# Mutating a minibinder against a rubredoxin-like protein

The target was a rubredoxin-like domain-containing protein from Bacillota.

Target sequence: MKNYTCHVCGYPDLDEAPWGDDEKSPSYNICPCCGVEFGYEDSQDIALIAYRNNWIKKGAKWFTPSLKPDNWNLEEQLRRSNIKTN

Starting minibinder: GPNLEPGKKYRFLVRIRIRYAEGTEKLIEEWRDTYEEAAKLLEELFEEYKKFAIENPDEVDLVAVVIIVKDENNKIVYHNRKYYEDGKVGVQQ

Predicted starting complex, target first:
Amino acid sequence: MKNYTCHVCGYPDLDEAPWGDDEKSPSYNICPCCGVEFGYEDSQDIALIAYRNNWIKKGAKWFTPSLKPDNWNLEEQLRRSNIKTN
Amino acid sequence: GPNLEPGKKYRFLVRIRIRYAEGTEKLIEEWRDTYEEAAKLLEELFEEYKKFAIENPDEVDLVAVVIIVKDENNKIVYHNRKYYEDGKVGVQQ
């Protein structure tokens, strides 16, 4: 069993790599945390950053709220995944 | 449409998502047996939810539909996304 990290928001428990093991094969899955659709909204760095910033601006709501952990912390998730917001 | 090989089996996923201005989303996913059935469903869902978005512009940020076609080896051989955002329709492939 492999757990993969969302490169947009840092969600750590994806079932498939967002862009495959070769980083060239998008899964077209949706991250349950930030709601990004891998292959479309993250296909260019500028688009990925804009998606992340807008998601954070709107309150970083979970796409699948039932998967949100108790005591979830956005900044801890971003920091653990080495995601910079500036 | 996709350029599919005759005699081979394919699966057709149709997905629609609606992102609301308050930050939540609705997701519907359905499989179909042919491209024609999937494309028909895609157009029906897109037009229905686009109409809702046009009628409720302060409530809906995005309507997006996608067809994803997989072969017998679960390999994606075709994808196409259509969306309505900021008053405009767009297509991504």

All structures and effects on binding described here were computed, not measured.

## Round 1: D61→E

Binder D61, on strand 3, formed a salt bridge with target K58. Lengthening it to glutamate was predicted to leave binding about the same, so the starting design remained the incumbent. E61 kept the bridge and also rested against the lysine, which apparently added little.

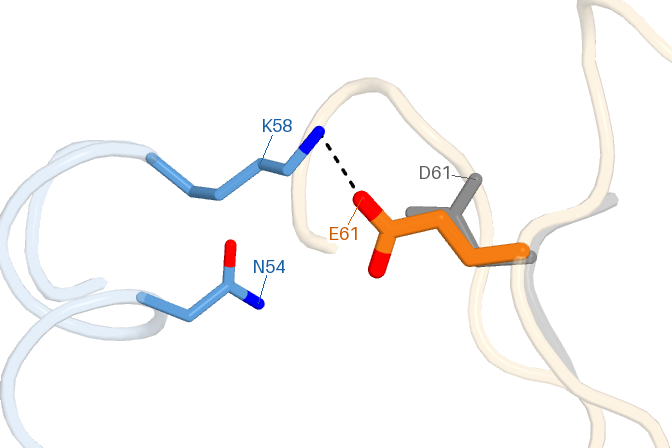
D61→E near target N54 and K58, with the old side chain gray, the new one orange and target residues blue. Dashes in these pictures mark polar contacts in a single prediction; some don't hold up in repeat predictions, and the text doesn't count them.

## Round 2: R15→G/A21→S

On binder strand 1, R15 touched target I30, paired with E37 and hydrogen-bonded to the Y28 backbone. The binder's loop residue A21 grazed target K58. The double mutant was expected to be a far weaker binder and was dropped. It could not be placed reliably on the target. Glycine may have loosened the strand, but neither mutation was tested alone.

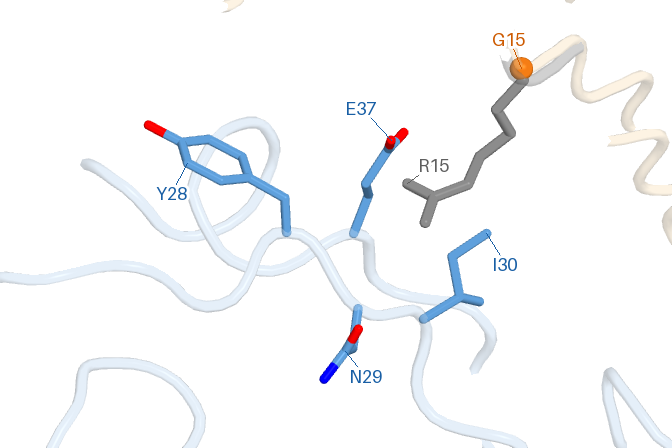
R15→G, laid onto the incumbent's pose, near target Y28, I30 and E37.

## Round 3: R81→N

From binder strand 4, R81 formed salt bridges with target E37 and E41 and lay against Y40. Asparagine was predicted to impair binding, and arginine stayed. The variant's binding geometry was uncertain, but a short, neutral amide probably could not replace a long cation between two carboxylates.

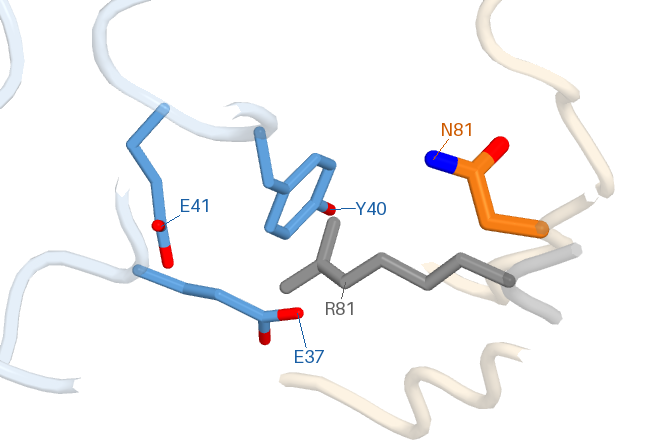
R81→N beside target E37, Y40 and E41.

## Round 4: R17→M/R81→K

Binder R17, on strand 1, paired with target E37 and E41, as binder R81 did. It also touched target I30 and hydrogen-bonded to the G35 backbone. Replacing both arginines was predicted to weaken binding greatly, and the incumbent held. No dependable complex emerged. Methionine lacks a charge and lysine offers fewer hydrogen bonds, so either could have contributed.

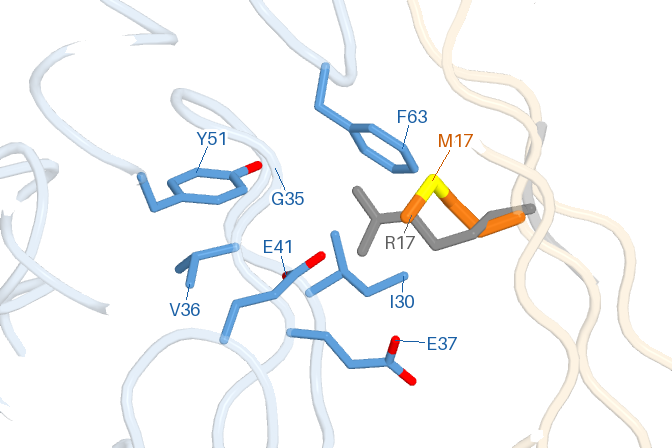
R17→M, laid onto the incumbent's pose, near target I30, G35, E37 and E41.

## Round 5: R81→E

This mutation reversed the charge of binder R81, the partner of target E37 and E41. The result was expected to be a weaker binder and was set aside. Its contacts could not be assigned with confidence. Repulsion was plausible, although the similar result with asparagine pointed to lost arginine interactions as the shared cause.

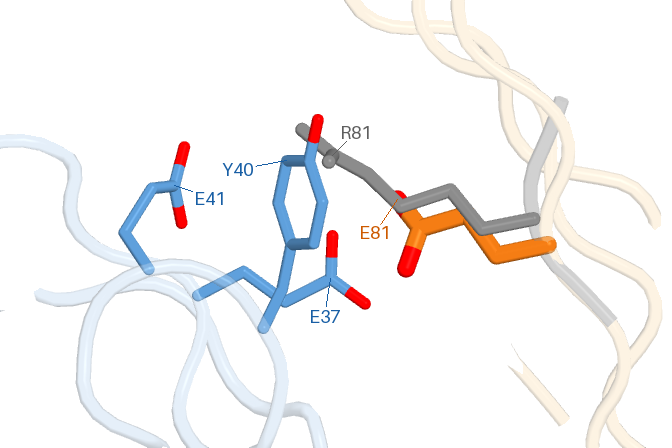
R81→E beside target E37, Y40 and E41.

## Round 6: R15→Q

Binder R15, which contacted target Y28, I30 and E37, became glutamine. Predicted binding was essentially unchanged, and the mutation was not kept. Q15 only brushed target I30 and E37, while binder I68 lost target Y28 and binder R81 lost its bridge to target E37. A new hydrogen bond from the binder's A21 backbone to target K58 may have compensated.

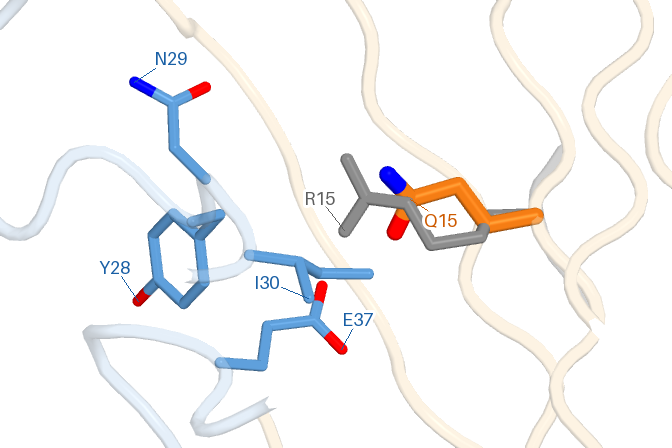
R15→Q near target Y28, I30 and E37.

## Round 7: R19→I

Binder R19, on strand 1, made a salt bridge with target E41 and both touched and hydrogen-bonded to Y51. Isoleucine was predicted to improve binding, and this variant became the incumbent. I19 settled against target F63, which binder L27 no longer touched, and binder R17 lost its bridge to target E41. A strand-favoring hydrophobic residue covering an aromatic ring was probably worth more than the polar contacts given up.

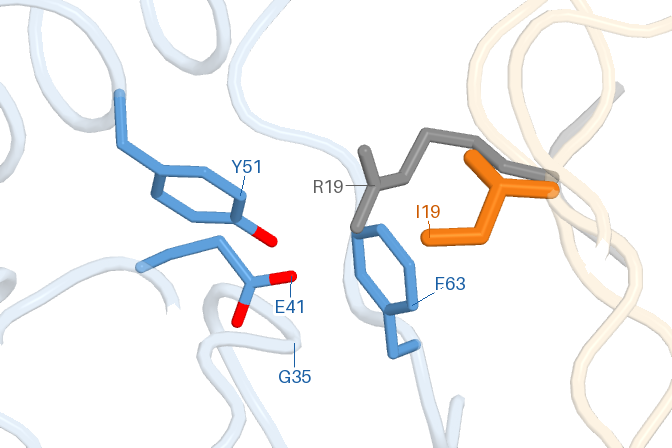
R19→I among target G35, E41, Y51 and F63.

## Round 8: I68→L

On binder strand 3, I68 leaned against target Y28. With leucine there, the design was expected to be a stronger binder, so L68 joined I19 in the incumbent. Leucine touched the same tyrosine. Its different branching may have fitted the ring better, though the contacts alone did not explain the gain.

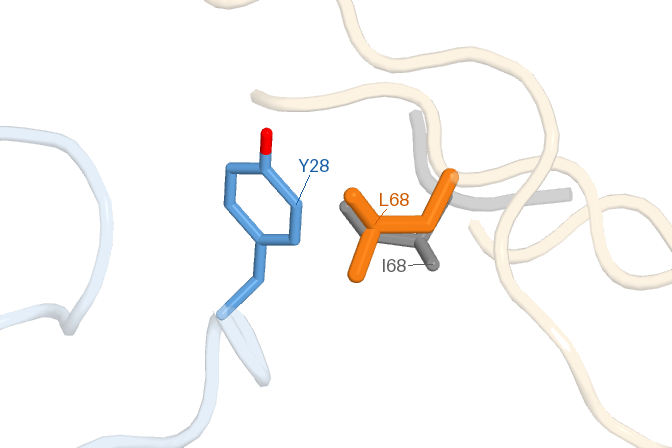
I68→L next to target Y28.

## Round 9: E22→W

The binder's loop residue E22 hydrogen-bonded through its backbone to target K61. Tryptophan was predicted to impair binding severely and was rejected. W22 scarcely reached that lysine, and binder I19 lost target F63. Meanwhile, binder L27 met target I30 and F63, and binder R17 regained target E41. The bulky ring may have disturbed the loop and nearby packing.

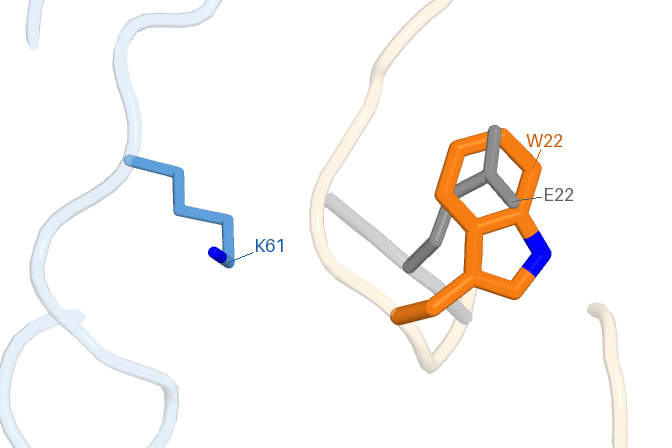
E22→W next to target K61.

## Round 10: E25→G

Binder E25, on strand 2, rested on target F63. Removing its side chain made little difference to predicted binding, and the incumbent stood. G25 formed a backbone-to-backbone hydrogen bond with that phenylalanine. Binder R17 gained target E41 and F63, and binder T24 reached target P65, while binder E22 lost its bond to target K61. These changes seemingly cancelled out.

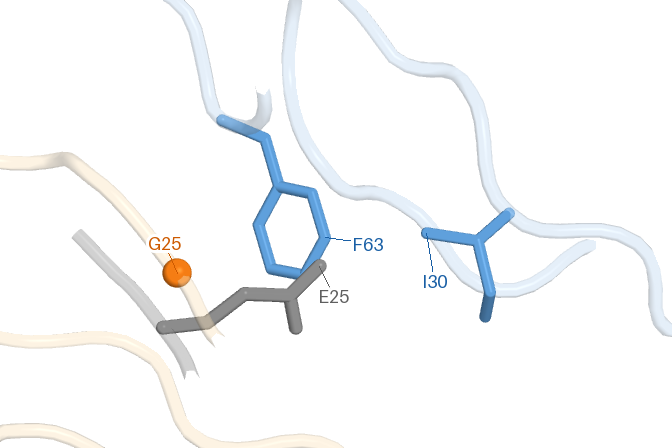
E25→G near target I30 and F63.

## Round 11: R17→F

In the incumbent, binder R17 touched target I30, bonded to the G35 backbone and paired with E37. Phenylalanine was predicted to weaken binding sharply and was not carried forward. F17 lay against target I30 and F63 but made neither polar interaction, suggesting that hydrophobic contact alone was insufficient here.

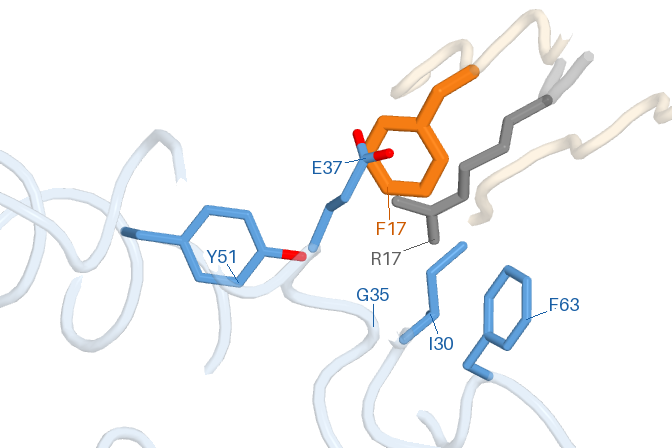
R17→F among target I30, G35, E37 and F63.

## Round 12: G23→L/D61→S

Binder G23, on strand 2, made only glancing contact with target K61, W62 and F63, while binder D61 paired with target K58. Together the mutations were predicted to strengthen binding, and both entered the incumbent. L23 nestled against target W55, K58 and F63, whereas S61 had no lasting partner. Added hydrophobic burial was the likely reason, although this round could not separate the two mutations.

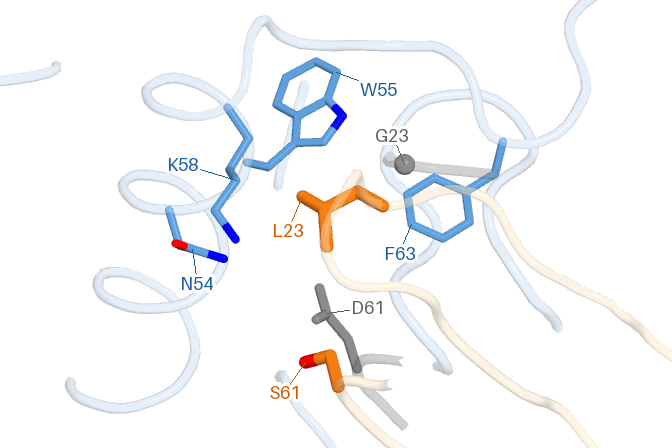
G23→L/D61→S near target N54, W55, K58 and F63.

## Round 13: R17→N/V66→H

Binder R17 engaged target I30, G35 and E37, and V66, on binder strand 3, touched target Y40. This variant was expected to be a much weaker binder and was discarded. It sat differently on the target, with binder N17 skimming target Y40, E41 and A47, and binder H66 still against target Y40. Losing the arginine may have unmoored the binder, but histidine could have shared the blame.

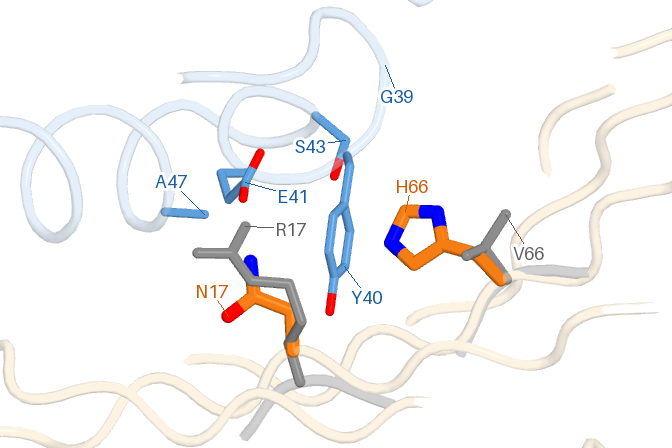
R17→N/V66→H, with the old binder laid onto the new pose, near target Y40, E41 and A47.

## Round 14: L23→G

Binder L23, in contact with target W55, K58 and F63, reverted to glycine while binder S61 remained. The reversion was predicted to impair binding, so leucine stayed. G23 merely grazed target W62 and F63. This comparison isolated the leucine and supported the inference that its packing mattered in round 12.

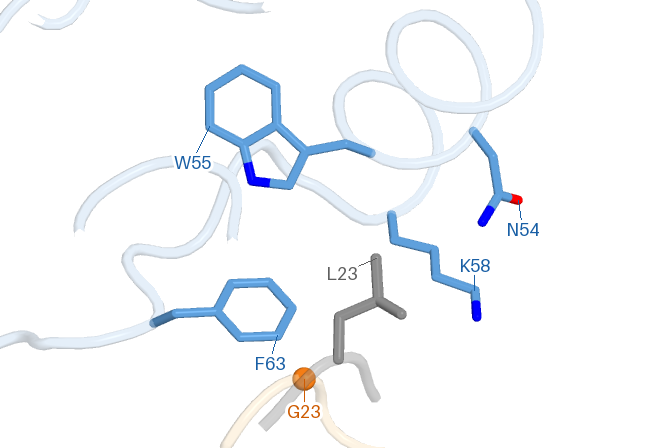
L23→G near target W55, K58 and F63.

## Round 15: R17→E

Glutamate replaced binder R17, which bonded to target E37 and the G35 backbone. The mutation was predicted to weaken binding drastically, leaving the incumbent in place. No trustworthy bound arrangement was found. Like charges may have repelled, but every variant lacking R17 fared poorly, suggesting a need for arginine's combination of reach, charge and hydrogen bonding.

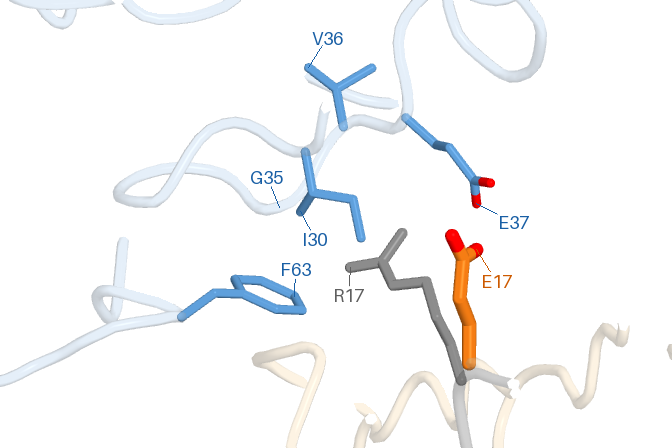
R17→E, laid onto the incumbent's pose, near target I30, G35 and E37.

## Round 16: H79→M/Q92→V

On binder strand 4, H79 touched and hydrogen-bonded to target Y28 and Y40, and Q92, on binder strand 5, also met target Y40. The double mutant was expected to be a weaker binder and was not adopted. M79 touched both tyrosines without hydrogen bonds, and V92 made no persistent contact. Binder V66 also lost target Y40, and binder R81 its bridge to target E41. The missing hydrogen bonds were a plausible cause, though neither mutation was isolated.

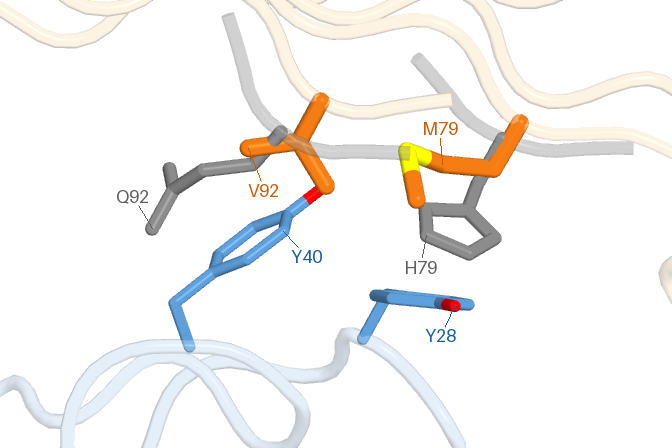
H79→M/Q92→V beside target Y28 and Y40.

## What the predictions favored

The best design came from round 12 and carried R19→I/G23→L/D61→S/I68→L. Its interface was confidently modelled, and it was expected to be a far stronger binder than the start.

Final sequence: GPNLEPGKKYRFLVRIRIIYAELTEKLIEEWRDTYEEAAKLLEELFEEYKKFAIENPDEVSLVAVVILVKDENNKIVYHNRKYYEDGKVGVQQ

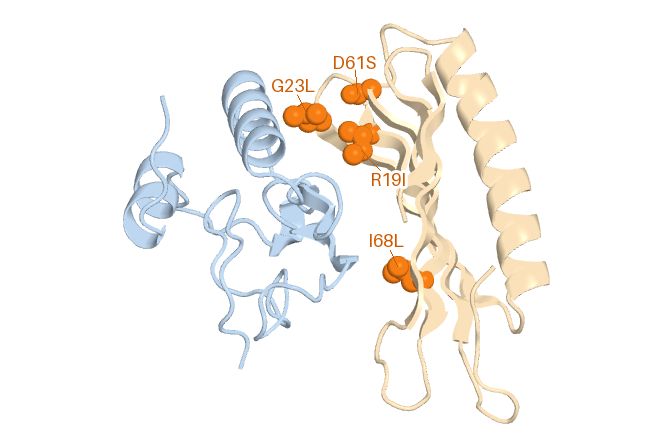
The final complex, with the target pale blue, the binder pale orange and side chains that differ from the start as orange spheres.

The predictions favored arginines at binder positions 17 and 81, facing the target's acidic E37 and E41. They also favored aliphatic side chains against the target's aromatic rings: isoleucine at binder position 19 for F63, leucine at 23 for W55 and F63, and leucine at 68 for Y28. Binder H79, V66 and Q92 completed the contacts around target Y40, although they were changed only in double mutants.

Binder positions 15, 25 and 61 appeared more forgiving, accepting glutamine, glycine and glutamate, respectively. The predictions argued against replacing R17 or R81, placing tryptophan at 22 or leaving glycine at 23 in the binder, and against the pairs R15→G/A21→S and H79→M/Q92→V.